# Interface edits in a minibinder against an ArsC/Spx/MgsR family protein

The target was an ArsC/Spx/MgsR family protein from Lactococcus garvieae.

Target sequence: MQNKTNRFIENRILIIRKMITLYYTLSSNSSKRALDWFQSRDIKVCKKRSFEVTREDLIRILLLSETGFSVFLKNRRNTGQEIKNKLDFIETLTFEEAVNYIVVHPEVMRFPITFDNKRLLVGFHIEEIRQFIPRGHRLHNNNNKK

Starting binder: MTKEEKLERAEEKFNRVREVAKLGPDADKELAEAIAEFGEAVVEAAEDPEELKELLEAFKIHVLPILWDYRVMRKRAEQ

Predicted complex (target, then binder):
Amino acid sequence: MQNKTNRFIENRILIIRKMITLYYTLSSNSSKRALDWFQSRDIKVCKKRSFEVTREDLIRILLLSETGFSVFLKNRRNTGQEIKNKLDFIETLTFEEAVNYIVVHPEVMRFPITFDNKRLLVGFHIEEIRQFIPRGHRLHNNNNKK
Amino acid sequence: MTKEEKLERAEEKFNRVREVAKLGPDADKELAEAIAEFGEAVVEAAEDPEELKELLEAFKIHVLPILWDYRVMRKRAEQ
């Protein structure tokens, strides 16, 4: 029907990402731990630096989040005044403005960020990062090590 | 109802969500009701689990901006 422009059902195209994506910084010990954890288990991930964050990936992360932007934003309490000002500014923006702002100001985000089409983890947590082990992968590793 | 009619009903409910969100920062109850009605229409339109997942993802990604912007409106009205 010709009157369906900007329809909900027509705007549900999202990039389906089956491969694990890992966003990281060079200065973060938890980023290094996440990178080493995946490498030591031969689990392939798409590694991206913090400045490579895209609008599409932010939307995907937000879809996976239960707490909206706060899941990946730095804790205001633990940041310097410059970051506090940026976090406060984000709170005044519309959704579209906030997403666009964060893409160009990734310093407001916490890293590492690990996600695929089903799961999201912000930070490094030895118990929780295990959710990213592919089905069957442990059996292959066990066969090669014992 | 046909599949197309169910999808059109879901679209109508989404349009209602957008309209209610514009009514002001004090429409919390009406907005919650509109969102619930939209979600019900989305569930009714899905014919199998795979489609339900796709439609619920679309539901979530379309509602998130509206809720964020509504929250901003509420904050502005407080001061």
């Amino acid at each position: 029907m010709q009157n369906k422009t900007n329809r909900f059902i027509e705007n549900r195209i999202l990039i389906i990402r089956k491969m694990i994506t890992l966003y990281y910084t060079l200065s973060s010990n938890s980023s290094k731990r996440a990178l080493d954890w995946f490498q030591s288990r031969d689990i392939k991930v798409c590694k991206k630096r913090s400045f490579e964050v895209t609008r599409e990936d932010l939307i995907r992360i937000l879809l996976l989040s239960e707490t909206g932007f706060s899941v990946f934003l730095k804790n205001r309490r633990n940041t310097g005044q410059e970051i506090k000002n940026k976090l406060d500014f984000i709170e005044t923006l519309t959704f579209e403005e906030a997403v666009n702002y964060i893409v160009v100001h990734p310093e407001v985000m916490r890293f590492p960020i690990t996600f695929d089409n089903k799961r999201l983890l912000v930070g490094f947590h030895i118990e929780e990062i295990r959710q990213f082990i592919p089905r069957g992968h442990r059996l292959h590793n066990n066969n090669n090590k014992k | 109802m046909t599949k197309e009619e169910k999808l059109e009903r879901a679209e109508e409910k989404f349009n209602r969500v957008r309209e209610v969100a514009k009514l002001g920062p004090d429409a919390d109850k009406e907005l919650a009701e509109a969102i619930a009605e939209f979600g019900e229409a989305v569930v009714e339109a899905a014919e199998d689990p795979e489609e339900l997942k796709e439609l619920l993802e679309a539901f979530k990604i379309h509602v998130l901006p509206i809720l964020w912007d509504y929250r901003v409106m509420r904050k502005r009205a407080e001061q």

All structures and binding outcomes were predicted by a model, and none was measured experimentally.

## Mutant 1

With glycine in place of Ala58, phenylalanine in place of Pro65 and leucine in place of Asp69, the starting binder's predicted affinity decreased sharply. On its third helix, Ala58 had rested against target Phe8 and Arg12, Pro65 had met target Phe95, and Asp69 had hydrogen-bonded to that residue's backbone. The mutant could not be placed reliably. Leucine's side chain cannot form that bond, although any of the edits could have contributed.

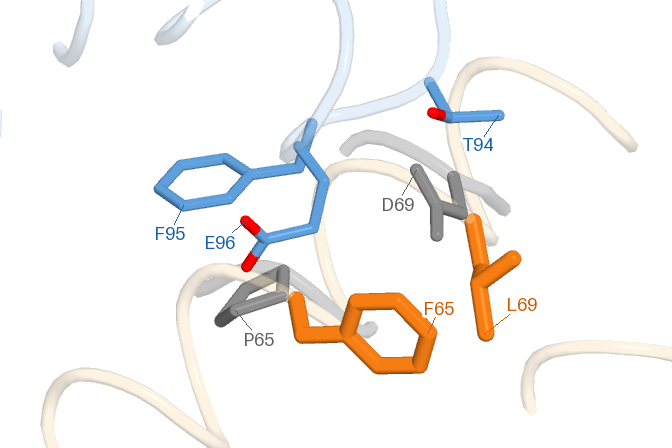
Phe65 and Leu69 overlaid on the earlier pose near target Thr94 and Phe95, with old side chains gray, new ones orange and target residues blue. In every panel, a dashed line is a polar contact in that particular model; the discussion ignores those that don't recur across predictions.

## Mutant 2

Asparagine in place of Asp69 made a far poorer predicted binder. Both side chains lay against target Thr94 and hydrogen-bonded to the backbone of target Phe95, so the contacts did not explain the loss. Possibly the charged carboxylate was a better partner for the backbone than a neutral amide.

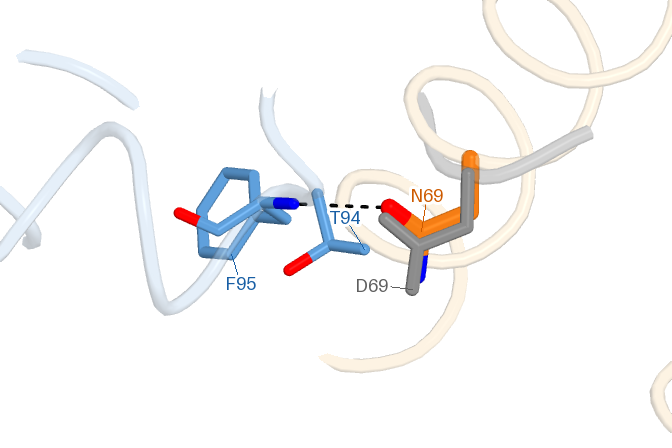
Asparagine in place of Asp69, beside target Thr94 and Phe95.

## Mutant 3

Tyrosine in place of Phe14, glutamate in place of Val42 and glutamate in place of Asp69 were expected to hurt greatly. Binder Phe14 and Val42, from the first and second helices, had both touched target Phe8. No dependable pose emerged. Polar groups probably suited that hydrophobic ring poorly, and the longer acid at 69 may have misaligned the bond to the target backbone.

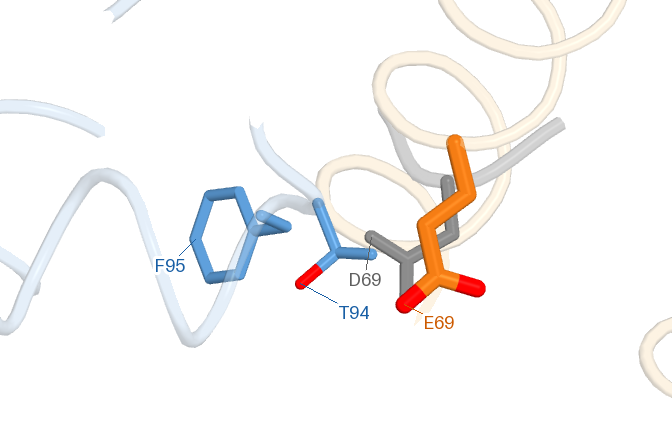
Glutamate in place of Asp69, with target Thr94 and Phe95.

## Mutant 4

Glutamine in place of Glu8 left predicted affinity essentially unchanged, and the starting design remained the incumbent. A salt bridge from the first helix to target Arg7 gave way to faint contact with target Arg7 and Ile9, while binder Leu55 lost contact with target Arg12. This bridge appeared dispensable.

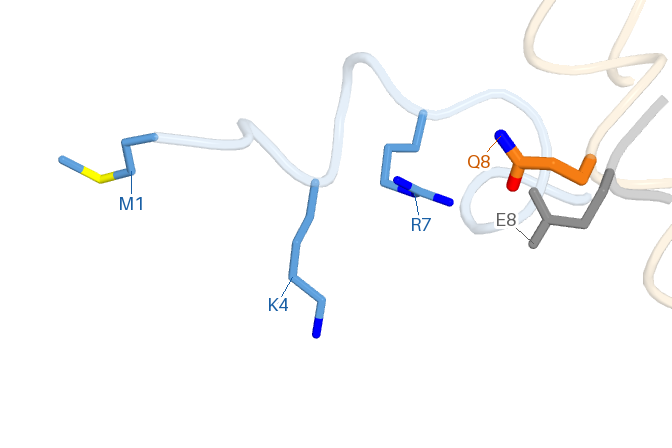
Glutamine in place of Glu8, near target Met1, Lys4 and Arg7.

## Mutant 5

A mutant with leucine in place of Phe38, arginine in place of Lys60 and leucine in place of Arg71 was much less likely to bind, by the model. Previously, binder Phe38 had touched target Phe8, Lys60 had bonded to the target backbone at Leu63 and Ser65, and Arg71 had paired with target Glu91. Losing an aromatic contact or a salt bridge was a plausible cause, but the new pose was too uncertain to tell.

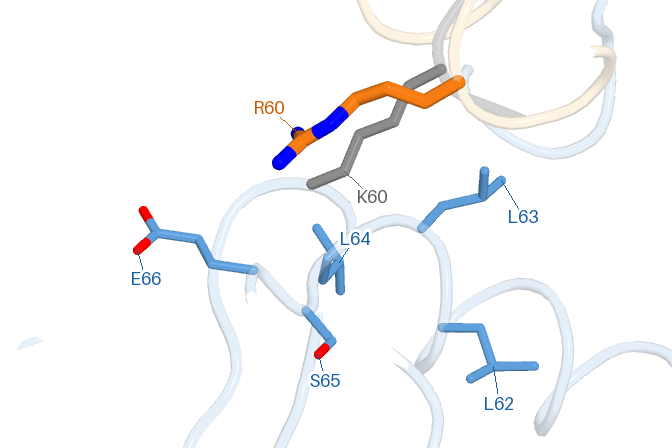
Arginine in place of Lys60, alongside target Leu62 through Glu66.

## Mutant 6

Predicted affinity increased with aspartate in place of Glu57, and this mutant became the incumbent. On the third helix, glutamate had leaned against target Leu63, whereas the shorter aspartate only grazed it. Reduced contact did not readily explain the gain, though drawing a charge back from a hydrophobic side chain may have helped.

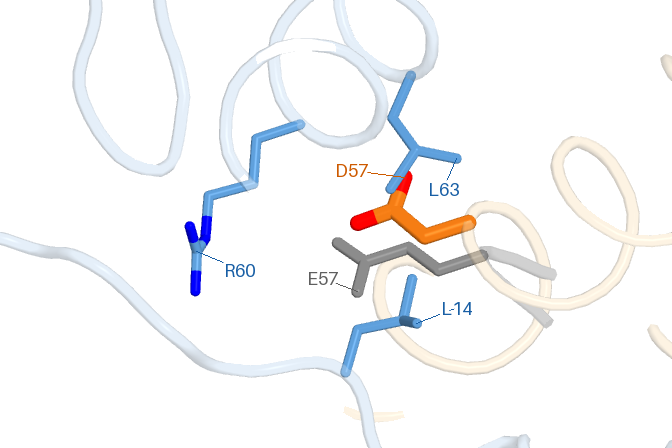
Aspartate in place of Glu57, near target Leu14, Arg60 and Leu63.

## Mutant 7

Valine in place of Phe14, glutamate in place of Arg71 and alanine in place of Val72 gave a much poorer predicted binder than the new incumbent. Binder Phe14 had contacted target Phe8, Arg71 had formed a salt bridge and a backbone hydrogen bond with target Glu91, and Val72 had skimmed target residues 91 to 93. The model found no convincing placement. Repulsion between the glutamates and thinner hydrophobic cover were both possible causes.

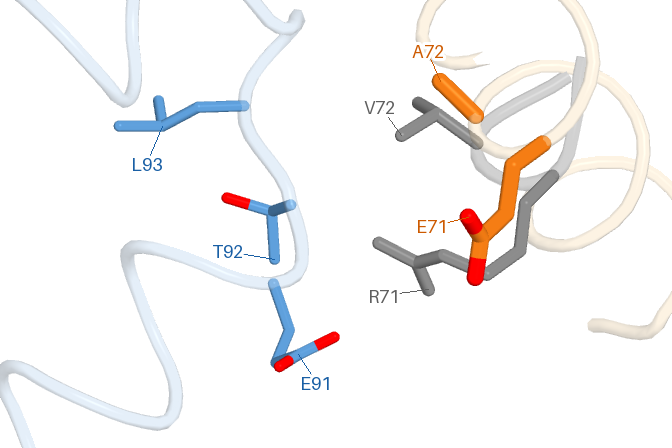
Glu71 and Ala72 overlaid on the earlier pose, with target Glu91, Thr92 and Leu93.

## Mutant 8

With methionine in place of Phe38, threonine in place of Lys60 and serine in place of Trp68, predicted affinity decreased steeply. Binder Trp68 had nestled among target Phe69, Ile90, Glu91, Thr94 and Phe95 while hydrogen-bonding to the backbone of target Leu93. Serine presumably could not fill that space. However, the pose was unresolved, and the other edits also put contacts with target Phe8 and Leu63 at risk.

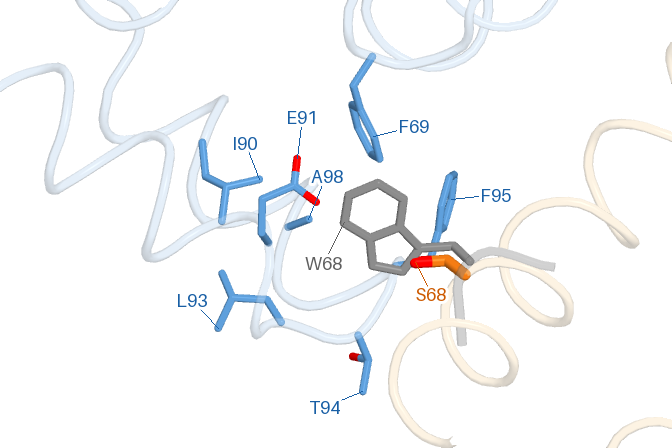
Serine in place of Trp68, overlaid on the earlier pose among target Phe69, Ile90, Leu93 and Phe95.

## Mutant 9

Glutamate in place of Arg18, methionine in place of Leu55 and isoleucine in place of Arg71 were expected to hurt badly. Binder position 55 lost target Phe8 and Arg12, position 71 lost target Glu91, and position 18 stayed peripheral. Binder Glu11 also lost its hydrogen bond to the backbone of target Phe8. A new salt bridge between binder Glu54 and target Arg12 apparently could not compensate.

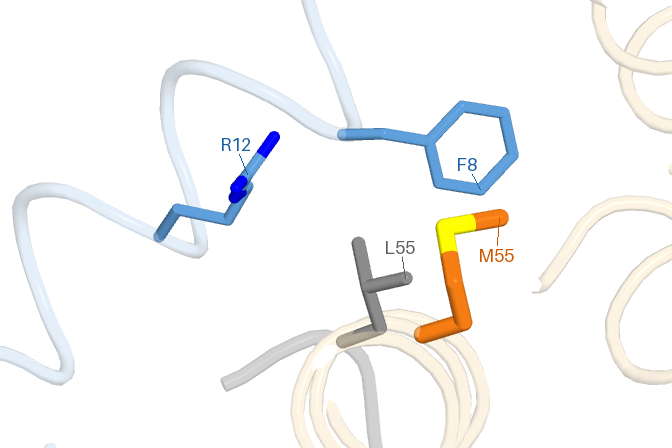
Methionine in place of Leu55, with target Phe8 and Arg12.

## Mutant 10

Combining valine in place of Glu54, glycine in place of Pro65 and leucine in place of Val72 produced a better predicted binder, and all three edits were carried forward. Leu72 sat against target Thr92 and Thr94, reaching further than valine had. Val54 brushed target Arg12 and Ile15. Gly65 gave up most of proline's contact with target Phe95, which binder Ile61 now touched. The third helix may have settled more snugly, but no edit could be credited alone.

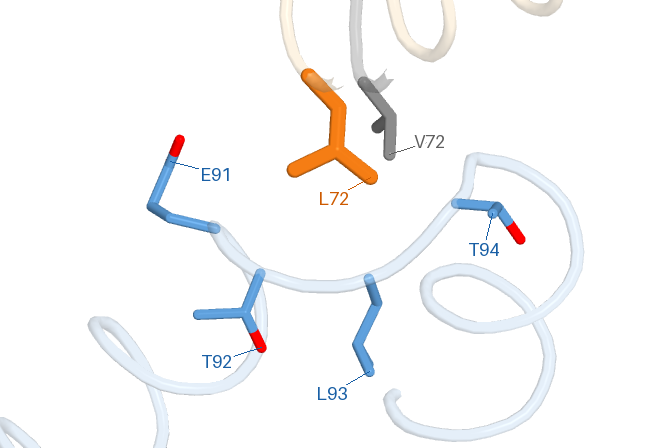
Leucine in place of Val72, beside target Glu91 through Thr94.

## Mutant 11

Phenylalanine in place of Leu7, histidine in place of Glu11 and glycine in place of Phe14 made binding far less likely, by the model. Binder Phe7 reached target Phe8, but His11 lost glutamate's salt bridge to target Arg7. Binder position 14 lacked a stable target contact in both designs, so any harm from glycine may have come from loosening the first helix.

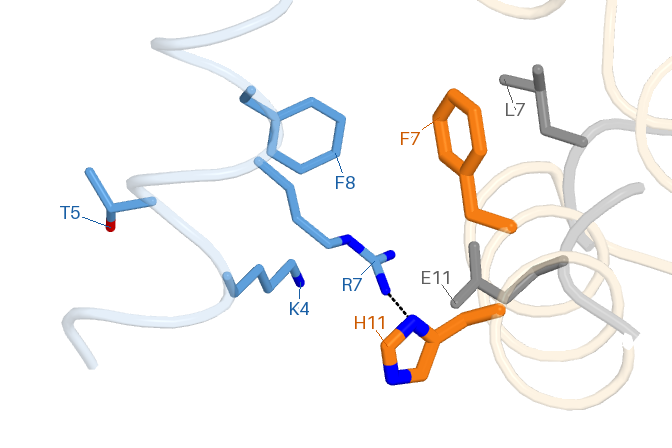
Binder edits Phe7 and His11, near target Lys4, Arg7 and Phe8.

## Mutant 12

Glycine in place of Ala58 had little effect on predicted affinity and was not retained. Removing the methyl group weakened contact with target Phe8. This tolerance suggested that the other edits drove the loss in mutant 1, although the background had since changed.

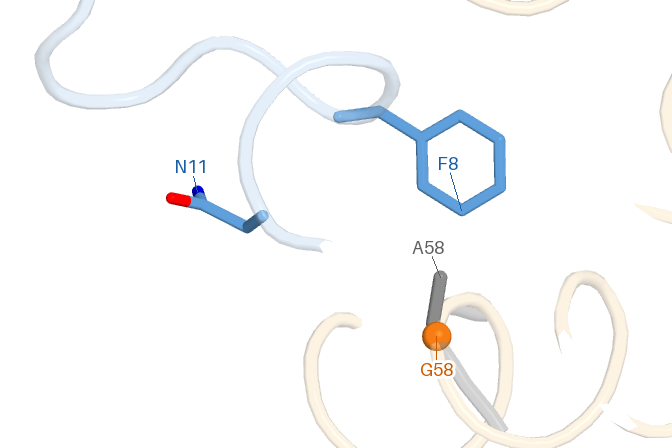
Glycine in place of Ala58, with target Phe8 and Asn11.

## Mutant 13

Valine in place of Ala10 was expected neither to help nor to hurt, so the incumbent stood. The larger side chain turned a glancing contact with target Phe8 into a full one, and binder Phe59 also reached that ring. Extra packing there seemed insufficient by itself.

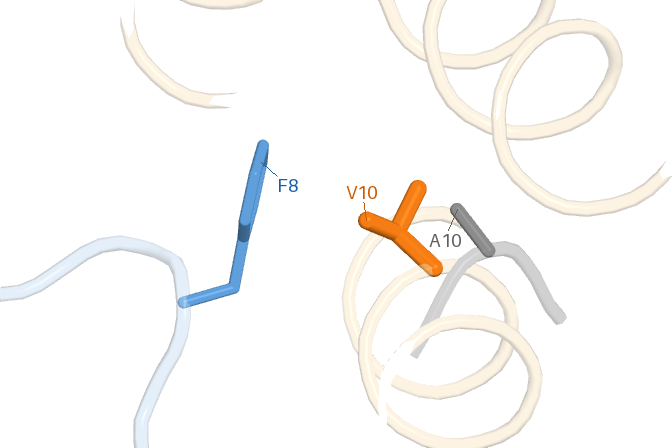
Valine in place of Ala10, beside target Phe8.

## Mutant 14

Predicted affinity decreased with methionine in place of Glu11. The edit traded a salt bridge to target Arg7 for nonpolar contact with target Lys4 and Phe8, while binder Lys60 regained its bond to the backbone of target Ser65. Like mutant 11, this result suggested that the basic patch on the target preferred an acidic partner.

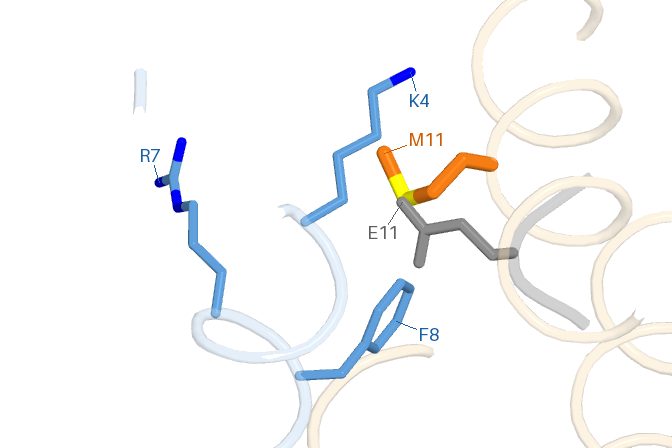
Methionine in place of Glu11, near target Lys4, Arg7 and Phe8.

## Mutant 15

Asparagine in place of Asp57 gave a comparable predicted binder, and aspartate was kept. The amide preserved contact with target Leu63, and also touched target Leu14 and hydrogen-bonded to its backbone. The new bond may merely have replaced one with water.

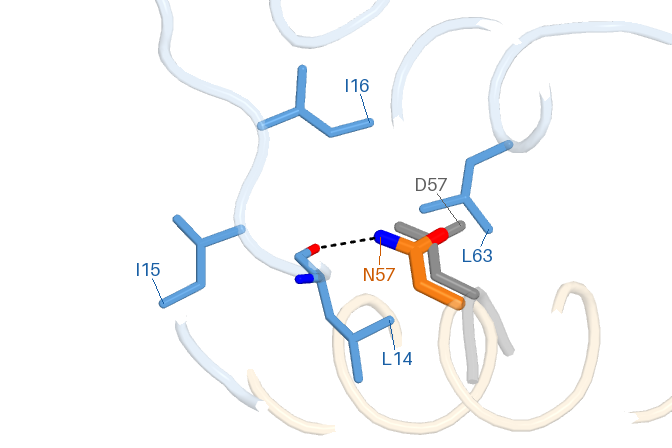
Asparagine in place of Asp57, with target Leu14, Ile15, Ile16 and Leu63.

## Mutant 16

With leucine in place of Arg18, leucine in place of Lys53 and phenylalanine in place of Trp68, predicted affinity decreased greatly. Binder Phe68 still met target Phe69, Thr94 and Phe95 and added Ala98, but lost target Ile90 and Glu91. Lacking the indole NH, it also lost the bond to target Leu93, whose backbone binder Arg71 now engaged. The smaller ring was a likely cause, though the leucines, neither engaging the target, also removed surface charges.

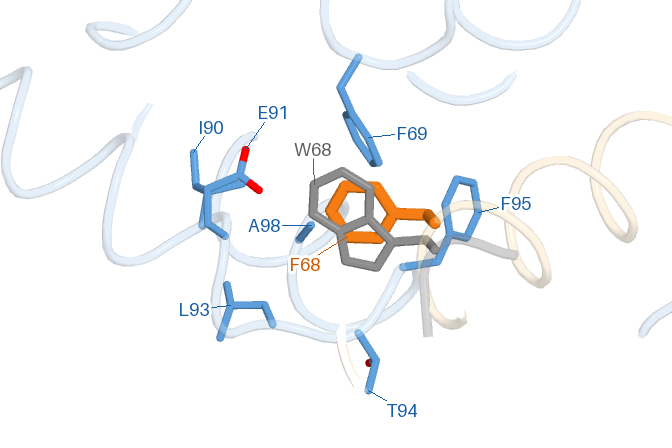
Phenylalanine in place of Trp68, among target Phe69, Ile90, Leu93 and Phe95.

## Mutant 17

Valine in place of Ala10, methionine in place of Leu64 and lysine in place of Arg74 were together expected to help, giving a new incumbent. Val10 pressed against target Phe8, Met64 kept leucine's contacts with target Leu62 and Phe95, and position 74 remained off the interface. Because Val10 alone had been neutral, a better fit by flexible methionine was plausible, though never tested separately.

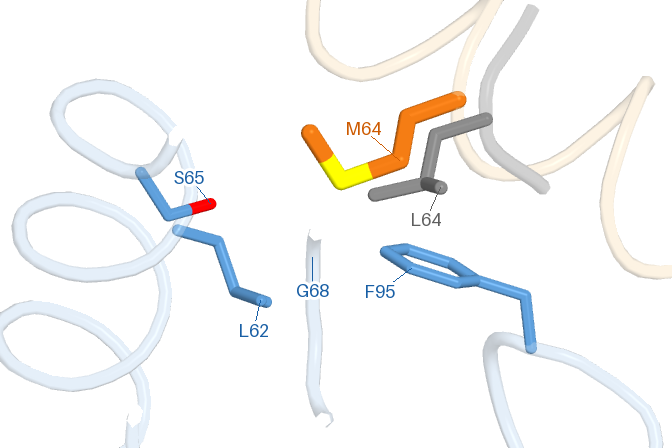
Methionine in place of Leu64, near target Leu62 and Phe95.

## Mutant 18

Proline in place of Glu19, valine in place of Gly65 and phenylalanine in place of Leu72 yielded a far poorer predicted binder. Val65 gained contact with target Phe95 and Phe72 covered target Thr92 and Thr94, but binder Arg76 lost its bond to the backbone of target Thr92. Added bulk may have shifted the third helix, while proline, away from the target, may have disrupted the first.

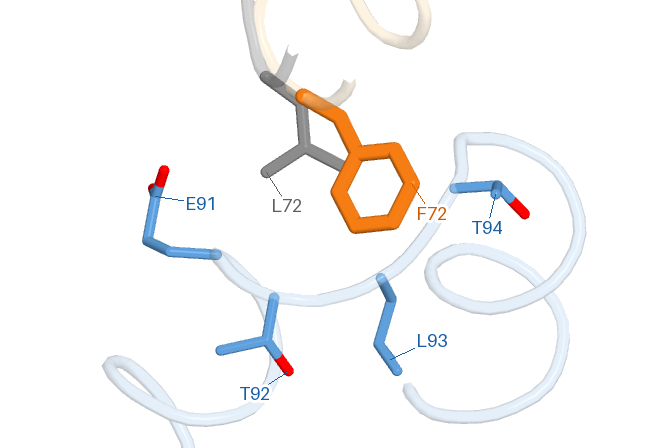
Phenylalanine in place of Leu72, beside target Glu91 through Thr94.

## Final design and target preferences

Mutant 17 was the best overall and a far better predicted binder than the starting design. Its accumulated edits were Val10, Val54, Asp57, Met64, Gly65, Leu72 and Lys74.

Final binder: MTKEEKLERVEEKFNRVREVAKLGPDADKELAEAIAEFGEAVVEAAEDPEELKVLLDAFKIHVMGILWDYRLMKKRAEQ

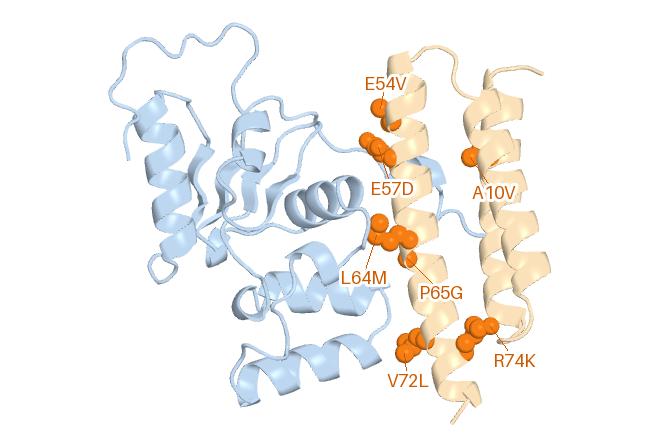
The final complex, with the target pale blue, the binder pale orange and side chains that differ from the start as orange spheres.

The predictions favored hydrophobic cover over two target regions. Binder Val10, Phe14, Phe38, Ala58 and His62 surrounded target Phe8, while binder Ile61, Met64 and Trp68 spanned the surface around target Leu62, Phe69 and Phe95. Tryptophan appeared to suit position 68 by combining a broad ring with a hydrogen-bond donor.

Single edits supported aspartate at binder position 69, glutamate at 11 and a short polar residue at 57. Combined edits gave less direct support for methionine at 64, glycine at 65 and leucine at 72, and for keeping arginine at 71.

The model disfavored removing the charge at 11 or 69. It also disfavored combinations that shrank Trp68, replaced Phe14 or Phe38, or put a bulky side chain at 65. Additional contacts alone did not reliably raise predicted affinity.